# Substitutions in a nanobody modelled against a Methylobacterium HEAT repeat protein

The starting design was a 119-residue nanobody (VHH) that sat against a helical surface of a HEAT repeat domain-containing protein from Methylobacterium. All structures and effects on binding were computed, and none was measured.

Target (possibly a single domain): MIAPCDQFGPWRPDITDAERLARLRSLRAIAHLTLGPRGEAFAVALRLSERDPDQLPVALRALDALAPLDRRQVLASFASLHRTTA

Starting nanobody: EVQLLESGGGLVQPGGSLRLSCAASGRIYSFNLMAWFRQAPGKERELVSEITSSGDTEYADSVKGRFTISRDNSKNTLYLQMNSLKPEDTAVYYCNATRLRRGRLSKYWGQGTLVTVSS

A model of the two together, with the target as the first chain:
């Protein structure tokens, strides 16, 4: 089964630049709302990726570096946002 | 150690312009994100504008079209051009720089420079 980030993540090659930006901004908001200071490094990595696709792998690694519970919470919140539309 | 030094604040009439500068001193390295924040008396510090090392910018709605952020990556220097100043822009303006390295976030703050917009 594809993880929610793999299915709806900003790293997918088959989405428009506008959609990728929207997903990056959604993840950044979720990181702030759910993790506060603990998510700030991830949120900065997402911000750096908004108009620089070379930063996308860095953002993915920052997601993977979150504590397991934090990563699960962010991904669950993100999947909930996209559950009905894609 | 890294220090951020703001300059260019002062007293200006409504409709006037100021240019703020922020230079990093001490260690020389590239910051991933630099920003201007401001804090008016009795209010919370708020983001005014930010710019990434790649030149991508954001602005608070209240300053869009009037303020322009820029940076000189070779000098680690941040600028804020403030045009069409209003009394509501009166605040202490703070430079902020953020470095992201191997998942670790380091933030640096300047001491602030006062901007007063008044007749």
């Amino acid at each position: 089964m594809i993880a929610p980030c793999d299915q709806f993540g900003p790293w997918r090659p088959d989405i428009t630049d506008a959609e990728r930006l929207a997903r990056l901004r959604s993840l950044r908001a979720i990181a702030h709302l759910t993790l506060g200071p603990r998510g700030e490094a991830f949120a900065v990595a997402l911000r750096l990726s908004e108009r620089d696709p070379d930063q996308l792998p860095v953002a993915l690694r920052a997601l993977d570096a979150l504590a397991p519970l934090d990563r699960r919470q962010v991904l669950a919140s993100f999947a909930s946002l996209h559950r009905t539309t894609a | 150690e890294v220090q951020l030094l703001e300059s260019g604040g002062g007293l200006v009439q409504p409709g006037g312009s100021l240019r703020l500068s922020c230079a990093a001193s001490g260690r020389i390295y590239s910051f991933n994100l630099m920003a201007w924040f401001r804090q008016a008396p009795g209010k919370e510090r708020e983001l005014v504008s930010e710019i990434t090392s790649s030149g991508d910018t954001e602005y608070a709605d209240s300053v869009k079209g009037r303020f322009t952020i820029s940076r000189d990556n070779s000098k680690n220097t941040l600028y804020l051009q403030m045009n069409s100043l209003k009394p509501e822009d009166t605040a202490v303006y703070y430079c902020n720089a953020t470095r992201l390295r191997r998942g670790r976030l380091s933030k640096y703050w300047g001491q602030g420079t006062l901007v007063t917009v008044s007749s």

Residues are numbered sequentially along each chain, without an antibody numbering scheme. The nanobody's CDR2 faced a basic patch, where Glu50, Asp56 and Glu58 formed salt bridges with target Arg47 and neighbouring arginines. Asn32 of CDR1 and Thr52 of CDR2 rested on target Leu48. In CDR3, Thr98, Leu100 and Leu105 covered the surface around target Ala41 and Val44, while Lys107 paired with target Glu40.

Each candidate was made from, and compared with, the best design so far, called the reference. Substitutions always refer to the nanobody.

## 1. T57Y/L100R/L105M

Thr57 grazed target Arg47, Leu100 lay on target Ala41, Val44 and Ala45, and Leu105 on target Glu40, Ala41 and Val44. The calculation strongly disfavored this candidate, which had no reliable pose. Placing a charged arginine on a nonpolar patch may have been costly, although no substitution was isolated.

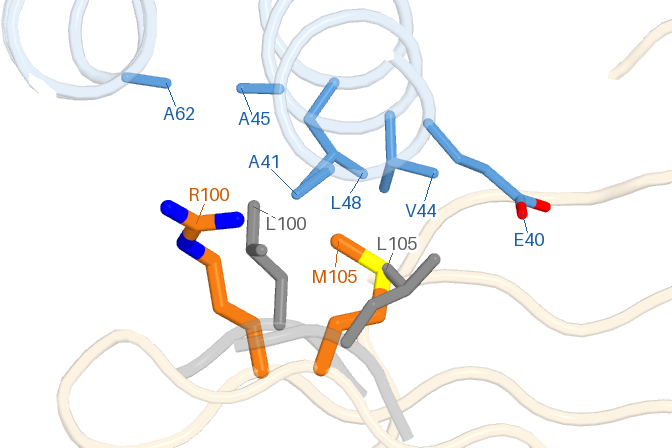
L105M and L100R overlaid on the reference pose near target Glu40, Ala41, Val44 and Ala45, with old side chains in gray, new ones in orange and target residues in blue. Each close-up shows one of several predicted models, with close polar atoms joined by dashes; some don't hold up in repeat predictions, and the text doesn't count them.

## 2. E50M/L105I

Nanobody Glu50 formed a salt bridge with target Arg47, and Leu105 contacted target Glu40, Ala41 and Val44. Predicted affinity was far lower, and the complex could not be modelled with confidence. Methionine cannot supply the charge pair, which offers one explanation, but isoleucine may also have fitted poorly.

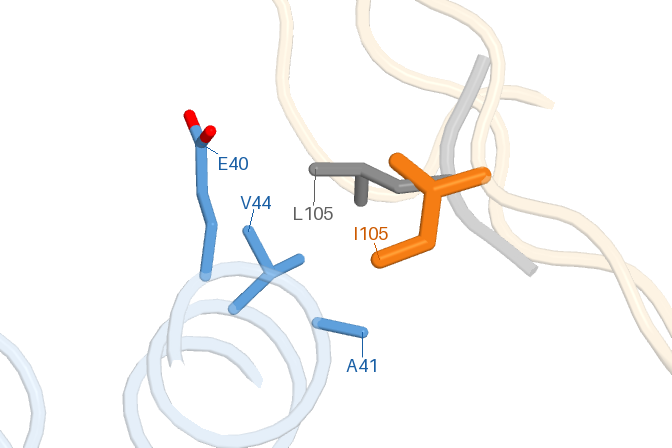
L105I overlaid on the reference pose beside target Glu40, Ala41 and Val44.

## 3. E58L/L105A/K107R

Glu58 paired with target Arg25, Arg28 and Arg47, while Leu105 and Lys107 both met target Glu40. By the model, the candidate was much less likely to bind, and its placement was uncertain. Removing an acid from the arginine cluster and shortening a nonpolar side chain were both plausible causes.

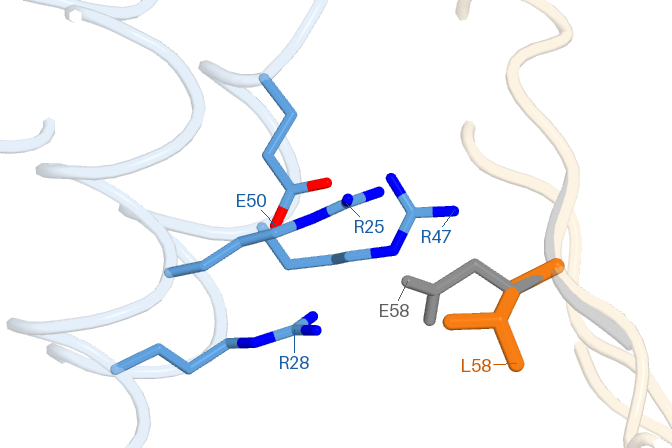
E58L overlaid on the reference pose among target Arg25, Arg28, Arg47 and Glu50.

## 4. E58F/L105Y/K107A

These substitutions replaced Glu58 at the target's arginine cluster, Leu105 over target Val44, and Lys107 opposite target Glu40. Together they were predicted to be very harmful, and no dependable pose emerged. Charge pairing was probably lost at both ends of the interface, and tyrosine may have added crowding.

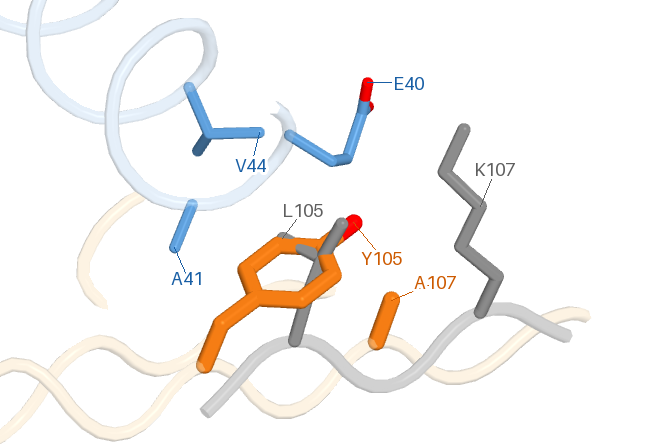
L105Y and K107A beside target Glu40, Ala41 and Val44.

## 5. L105F

Only Leu105, which lay against target Glu40, Ala41 and Val44, was changed. Predicted affinity was much lower, with no convincing pose. Because phenylalanine is also hydrophobic, the result suggested a limit on size or shape against this helix.

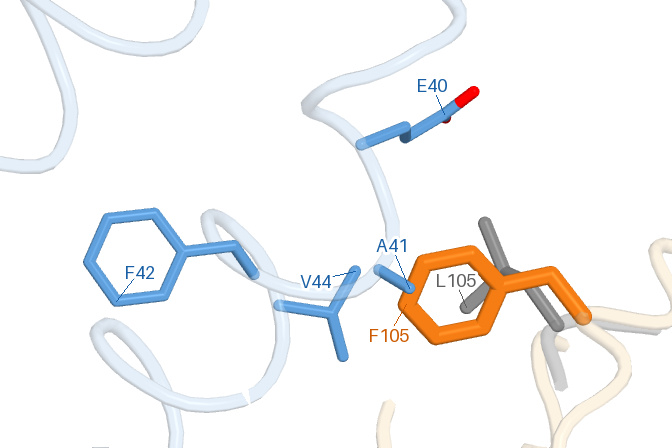
L105F overlaid on the reference pose near target Glu40, Ala41, Phe42 and Val44.

## 6. T98G/L105I

Thr98 and Leu105 both rested on target Val44. The pair of substitutions was heavily disfavored by the calculation, and the nanobody was not confidently placed. Glycine may have removed packing and loosened the base of CDR3, but its effect could not be separated from that of isoleucine.

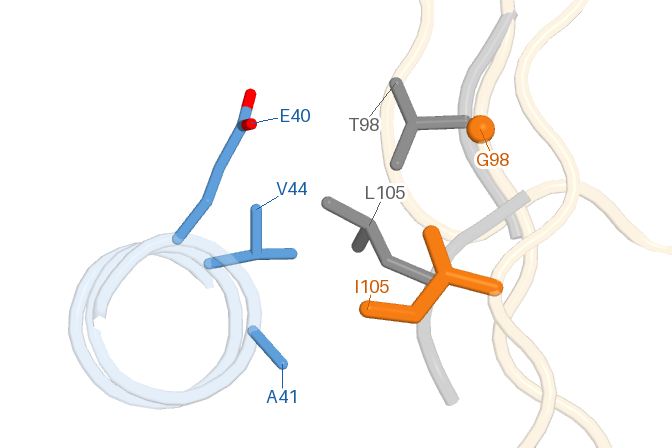
L105I and T98G overlaid on the reference pose beside target Glu40, Ala41 and Val44.

## 7. G103L

Gly103 in CDR3 made only marginal contact with target Ala41. The substitution was predicted to be helpful, and this candidate became the reference. Leu103 reached target Arg61 and Ala62, probably enlarging the buried nonpolar surface while leaving the existing contacts in place.

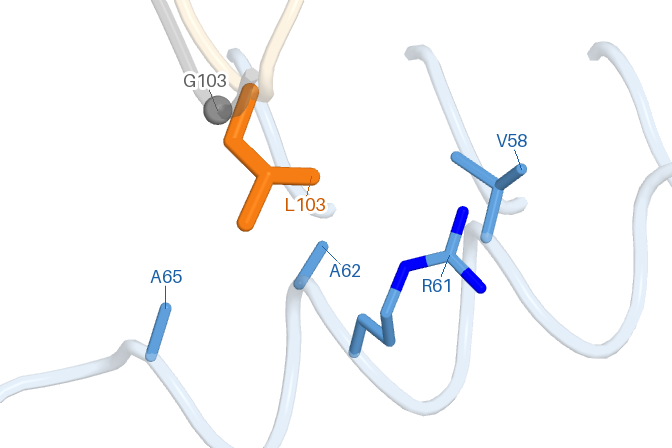
G103L near target Val58, Arg61, Ala62 and Ala65.

## 8. T52W/L105V

Thr52 rested on target Leu48, and Leu105 on target Glu40, Ala41 and Val44. Predicted affinity was higher, so both substitutions were carried forward.

Trp52 spread across target Arg47, Leu48 and Arg51 and hydrogen-bonded to the backbone of Arg47 and Leu48, while Val105 kept the leucine's partners. Nearby, Leu33 gained contact with target Leu48, Ser54 bonded to the backbone of target Arg51, and Glu58 settled against that arginine. Asp56 lost its salt bridges but also its proximity to the like-charged target Glu50. A broad indole ring suits leucine and the aliphatic stems of arginines, although the gain could not be assigned to either substitution alone.

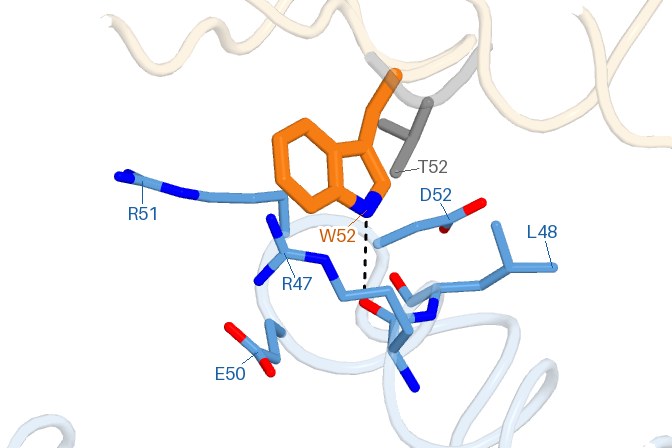
T52W beside target Arg47, Leu48 and Arg51.

## 9. N32D/W52L/S106D

Asn32 touched target Leu48, Trp52 covered target Arg47, Leu48 and Arg51, and Ser106 had no consistent partner. The model rated the candidate far less likely to bind. Asp32 still touched Leu48 and Asp106 found no partner. Leu52 lost the contact with Arg51 and the backbone hydrogen bonds, and the bond from Ser54 also disappeared. Leucine was probably an incomplete replacement for the indole, though the added acids may have contributed.

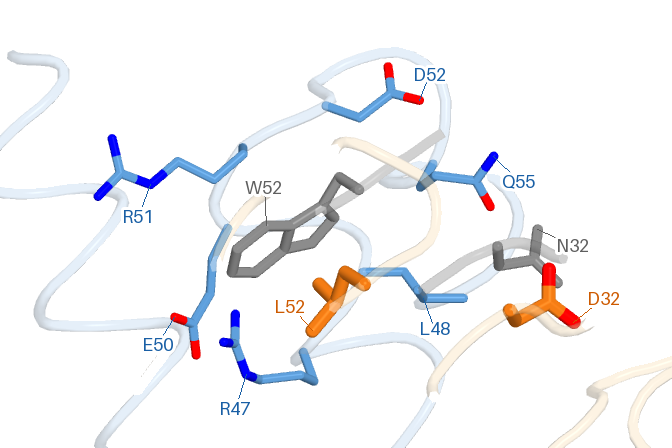
W52L and N32D near target Arg47, Leu48, Arg51 and Asp52.

## 10. D56E

Asp56 lay against target Arg51. The substitution was predicted to be harmless but brought no clear gain, and the reference was unchanged. Glu56 made the same contact, suggesting that extra length alone mattered little here.

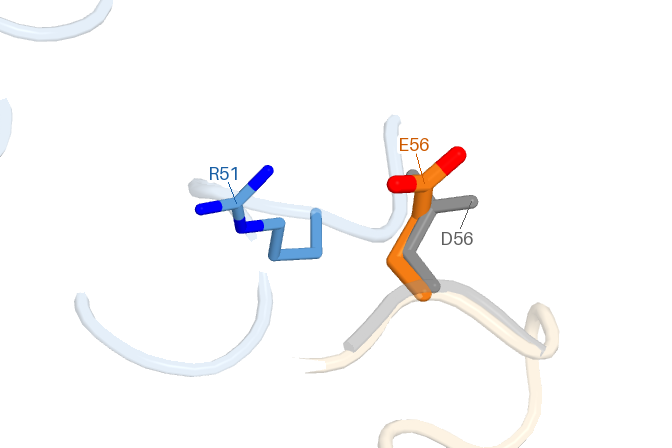
D56E beside target Arg51.

## 11. N32R/T57E

Asn32 rested on target Leu48, and Thr57 brushed target Arg51. The calculation strongly disfavored the combination. Arg32 kept Leu48, reached target Gln55 and formed a salt bridge with target Asp52, while Glu57 made no lasting contact. However, Trp52 lost its hydrogen bond to the backbone of target Arg47, and Ser54 its bond to that of Arg51. The new charge pair may have come at the expense of the CDR2 fit.

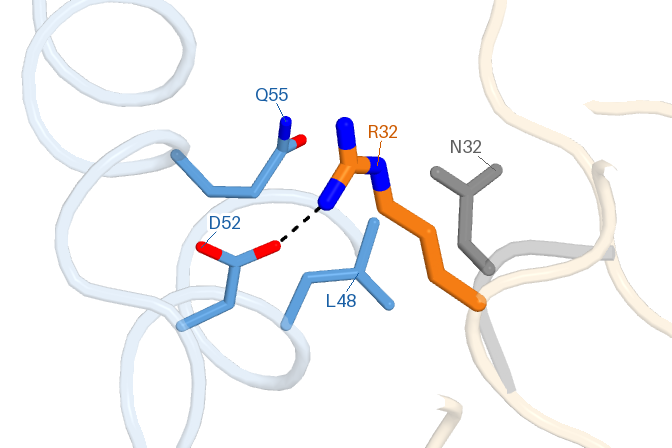
N32R near target Leu48, Asp52 and Gln55.

## 12. S54N/D56E/K107R

Ser54 hydrogen-bonded to the backbone of target Arg51, Asp56 lay against that residue, and Lys107 now only skimmed target Glu40 and Val44. The candidate was favored by the calculation and became the reference.

Asn54 kept the backbone bond and added contact with target Asp52. Glu56 formed a salt bridge with target Arg51, and Arg107 with target Glu40. These gains apparently outweighed the loss of the Trp52 bond to target Arg47 and the Glu58 bridge to target Arg25. Since D56E alone had been neutral, the benefit probably required at least one of the other substitutions.

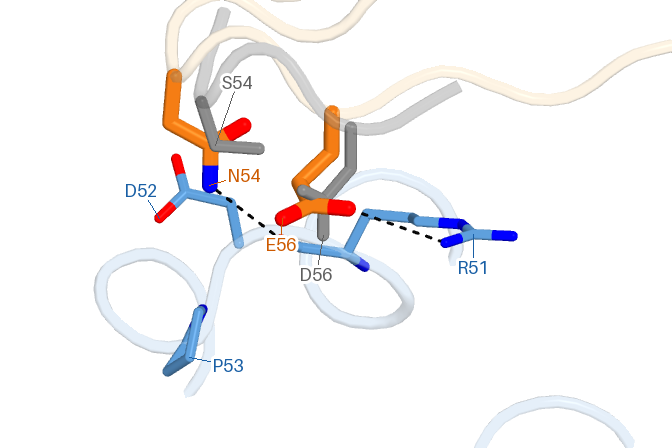
S54N and D56E beside target Arg51, Asp52 and Pro53.

## 13. N54D

Asn54 bonded to the backbone of target Arg51 and touched target Asp52. Predicted affinity was far lower after this single substitution. Asp54 scarcely reached Arg51, Leu33 and the Trp52 hydrogen bond came away from target Leu48, and Glu58 no longer packed against Arg51. Leu103 regained target Arg61, without compensating. Unlike serine or asparagine, aspartate has no side-chain hydrogen bond donor, and it was probably repelled by target Asp52.

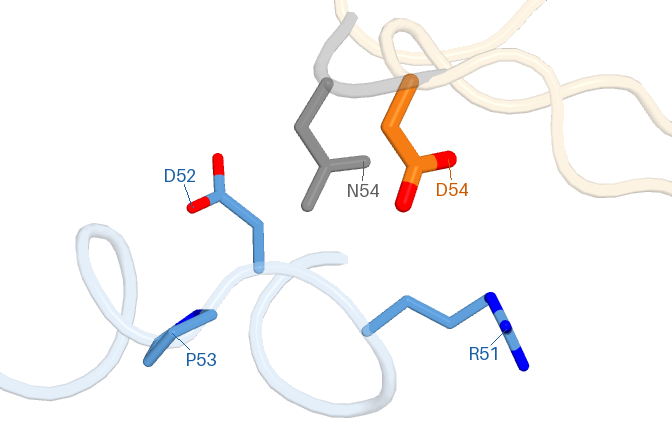
N54D beside target Arg51, Asp52 and Pro53.

## 14. W52T/R107K

This candidate restored the starting residues in place of Trp52, which covered target Arg47, Leu48 and Arg51, and Arg107, which paired with target Glu40. The reversion was predicted to be very harmful. Lys107 kept the salt bridge and Thr98 regained target Val44, but Thr52 hardly reached the target, and Leu33 and Asn54 lost their contacts. The pattern pointed to loss of the tryptophan as the likelier cause.

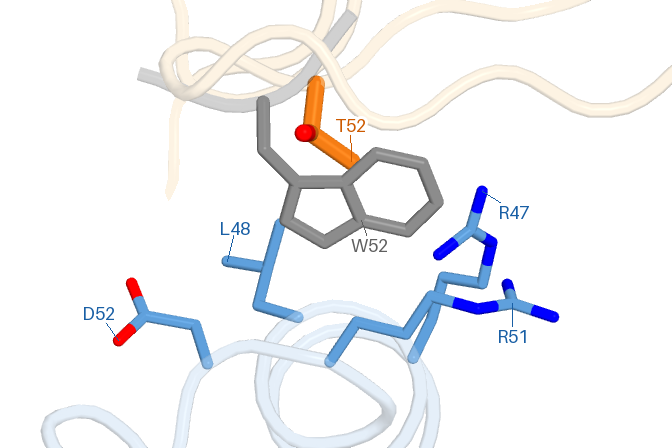
W52T near target Arg47, Leu48, Arg51 and Asp52.

## 15. L33R/E58H/L100F

Leu33 touched target Leu48, Glu58 paired with target Arg47 and Arg51, and Leu100 lay across target Ala41, Val44, Ala45 and Leu48. Binding was much less likely by the model, which found no trustworthy pose. Added positive charge near the target's arginines, loss of an acid and a bulkier ring could each have contributed.

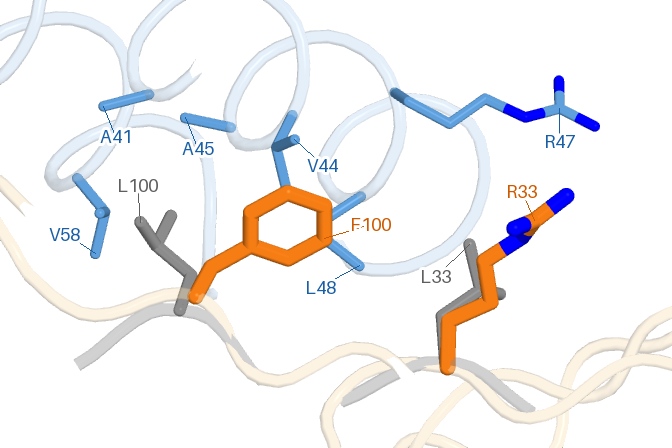
L100F and L33R overlaid on the reference pose near target Ala41, Val44, Ala45, Arg47 and Leu48.

## 16. L33Y/E50H/W52F

Leu33 and Trp52 both met target Leu48, and nanobody Glu50 paired with target Arg47. The calculation weighed heavily against this candidate, leaving its pose unresolved. Histidine removed a negative charge, phenylalanine lacks the indole's donor, and tyrosine may have crowded the site, but their effects were not distinguished.

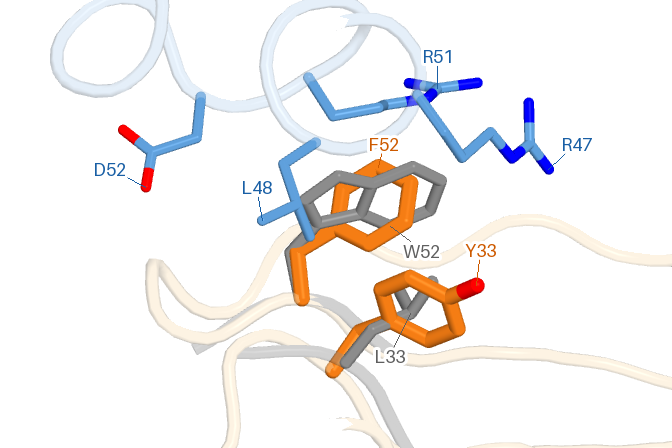
W52F and L33Y overlaid on the reference pose near target Arg47, Leu48, Arg51 and Asp52.

## 17. V105L

Val105, which lay on target Glu40, Ala41 and Val44, was returned to leucine. Predicted affinity was much lower, and no reliable pose was obtained. Leucine had been accommodated in the starting design, so the remodelled interface may have left less room at this position, though no contacts were available to confirm this.

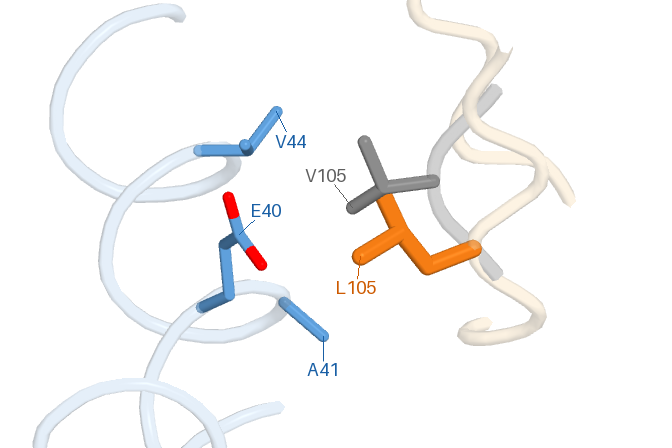
V105L overlaid on the reference pose beside target Glu40, Ala41 and Val44.

## The final design and what the target wants

Candidate 12 was the best overall, carrying T52W/S54N/D56E/G103L/L105V/K107R. Its predicted affinity was far higher than that of the starting design, and its interface was modelled with confidence.

Final nanobody: EVQLLESGGGLVQPGGSLRLSCAASGRIYSFNLMAWFRQAPGKERELVSEIWSNGETEYADSVKGRFTISRDNSKNTLYLQMNSLKPEDTAVYYCNATRLRRLRVSRYWGQGTLVTVSS

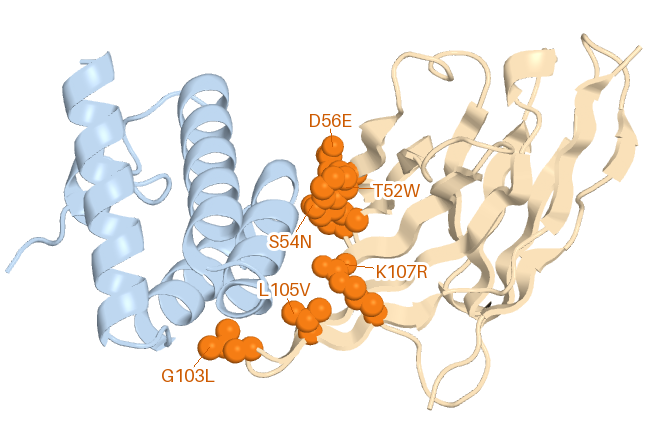
The final complex, with the target in pale blue, the nanobody in pale orange and side chains that differ from the start as orange spheres.

The predictions favored a nonpolar centre flanked by complementary charges. Target Ala41, Val44, Ala45 and Leu48 were covered by the nanobody's Leu33, Leu100 and compact Val105, with Asn32 also on Leu48 and Leu103 extending to target Ala62. Around target Arg47 and Arg51, the preferred design used tryptophan at 52, a neutral hydrogen bond donor at 54 and acids at 50, 56 and 58. A basic residue at 107 met target Glu40.

The clearest changes to avoid, each disfavored on its own, were aspartate at 54, phenylalanine at 105 and, in the final interface, leucine at 105. Shrinking Trp52, removing the acid at 50 or 58, and replacing Asn32, Leu33 or Leu100 with charged or aromatic residues were also disfavored by the calculation, although only in combination with other substitutions.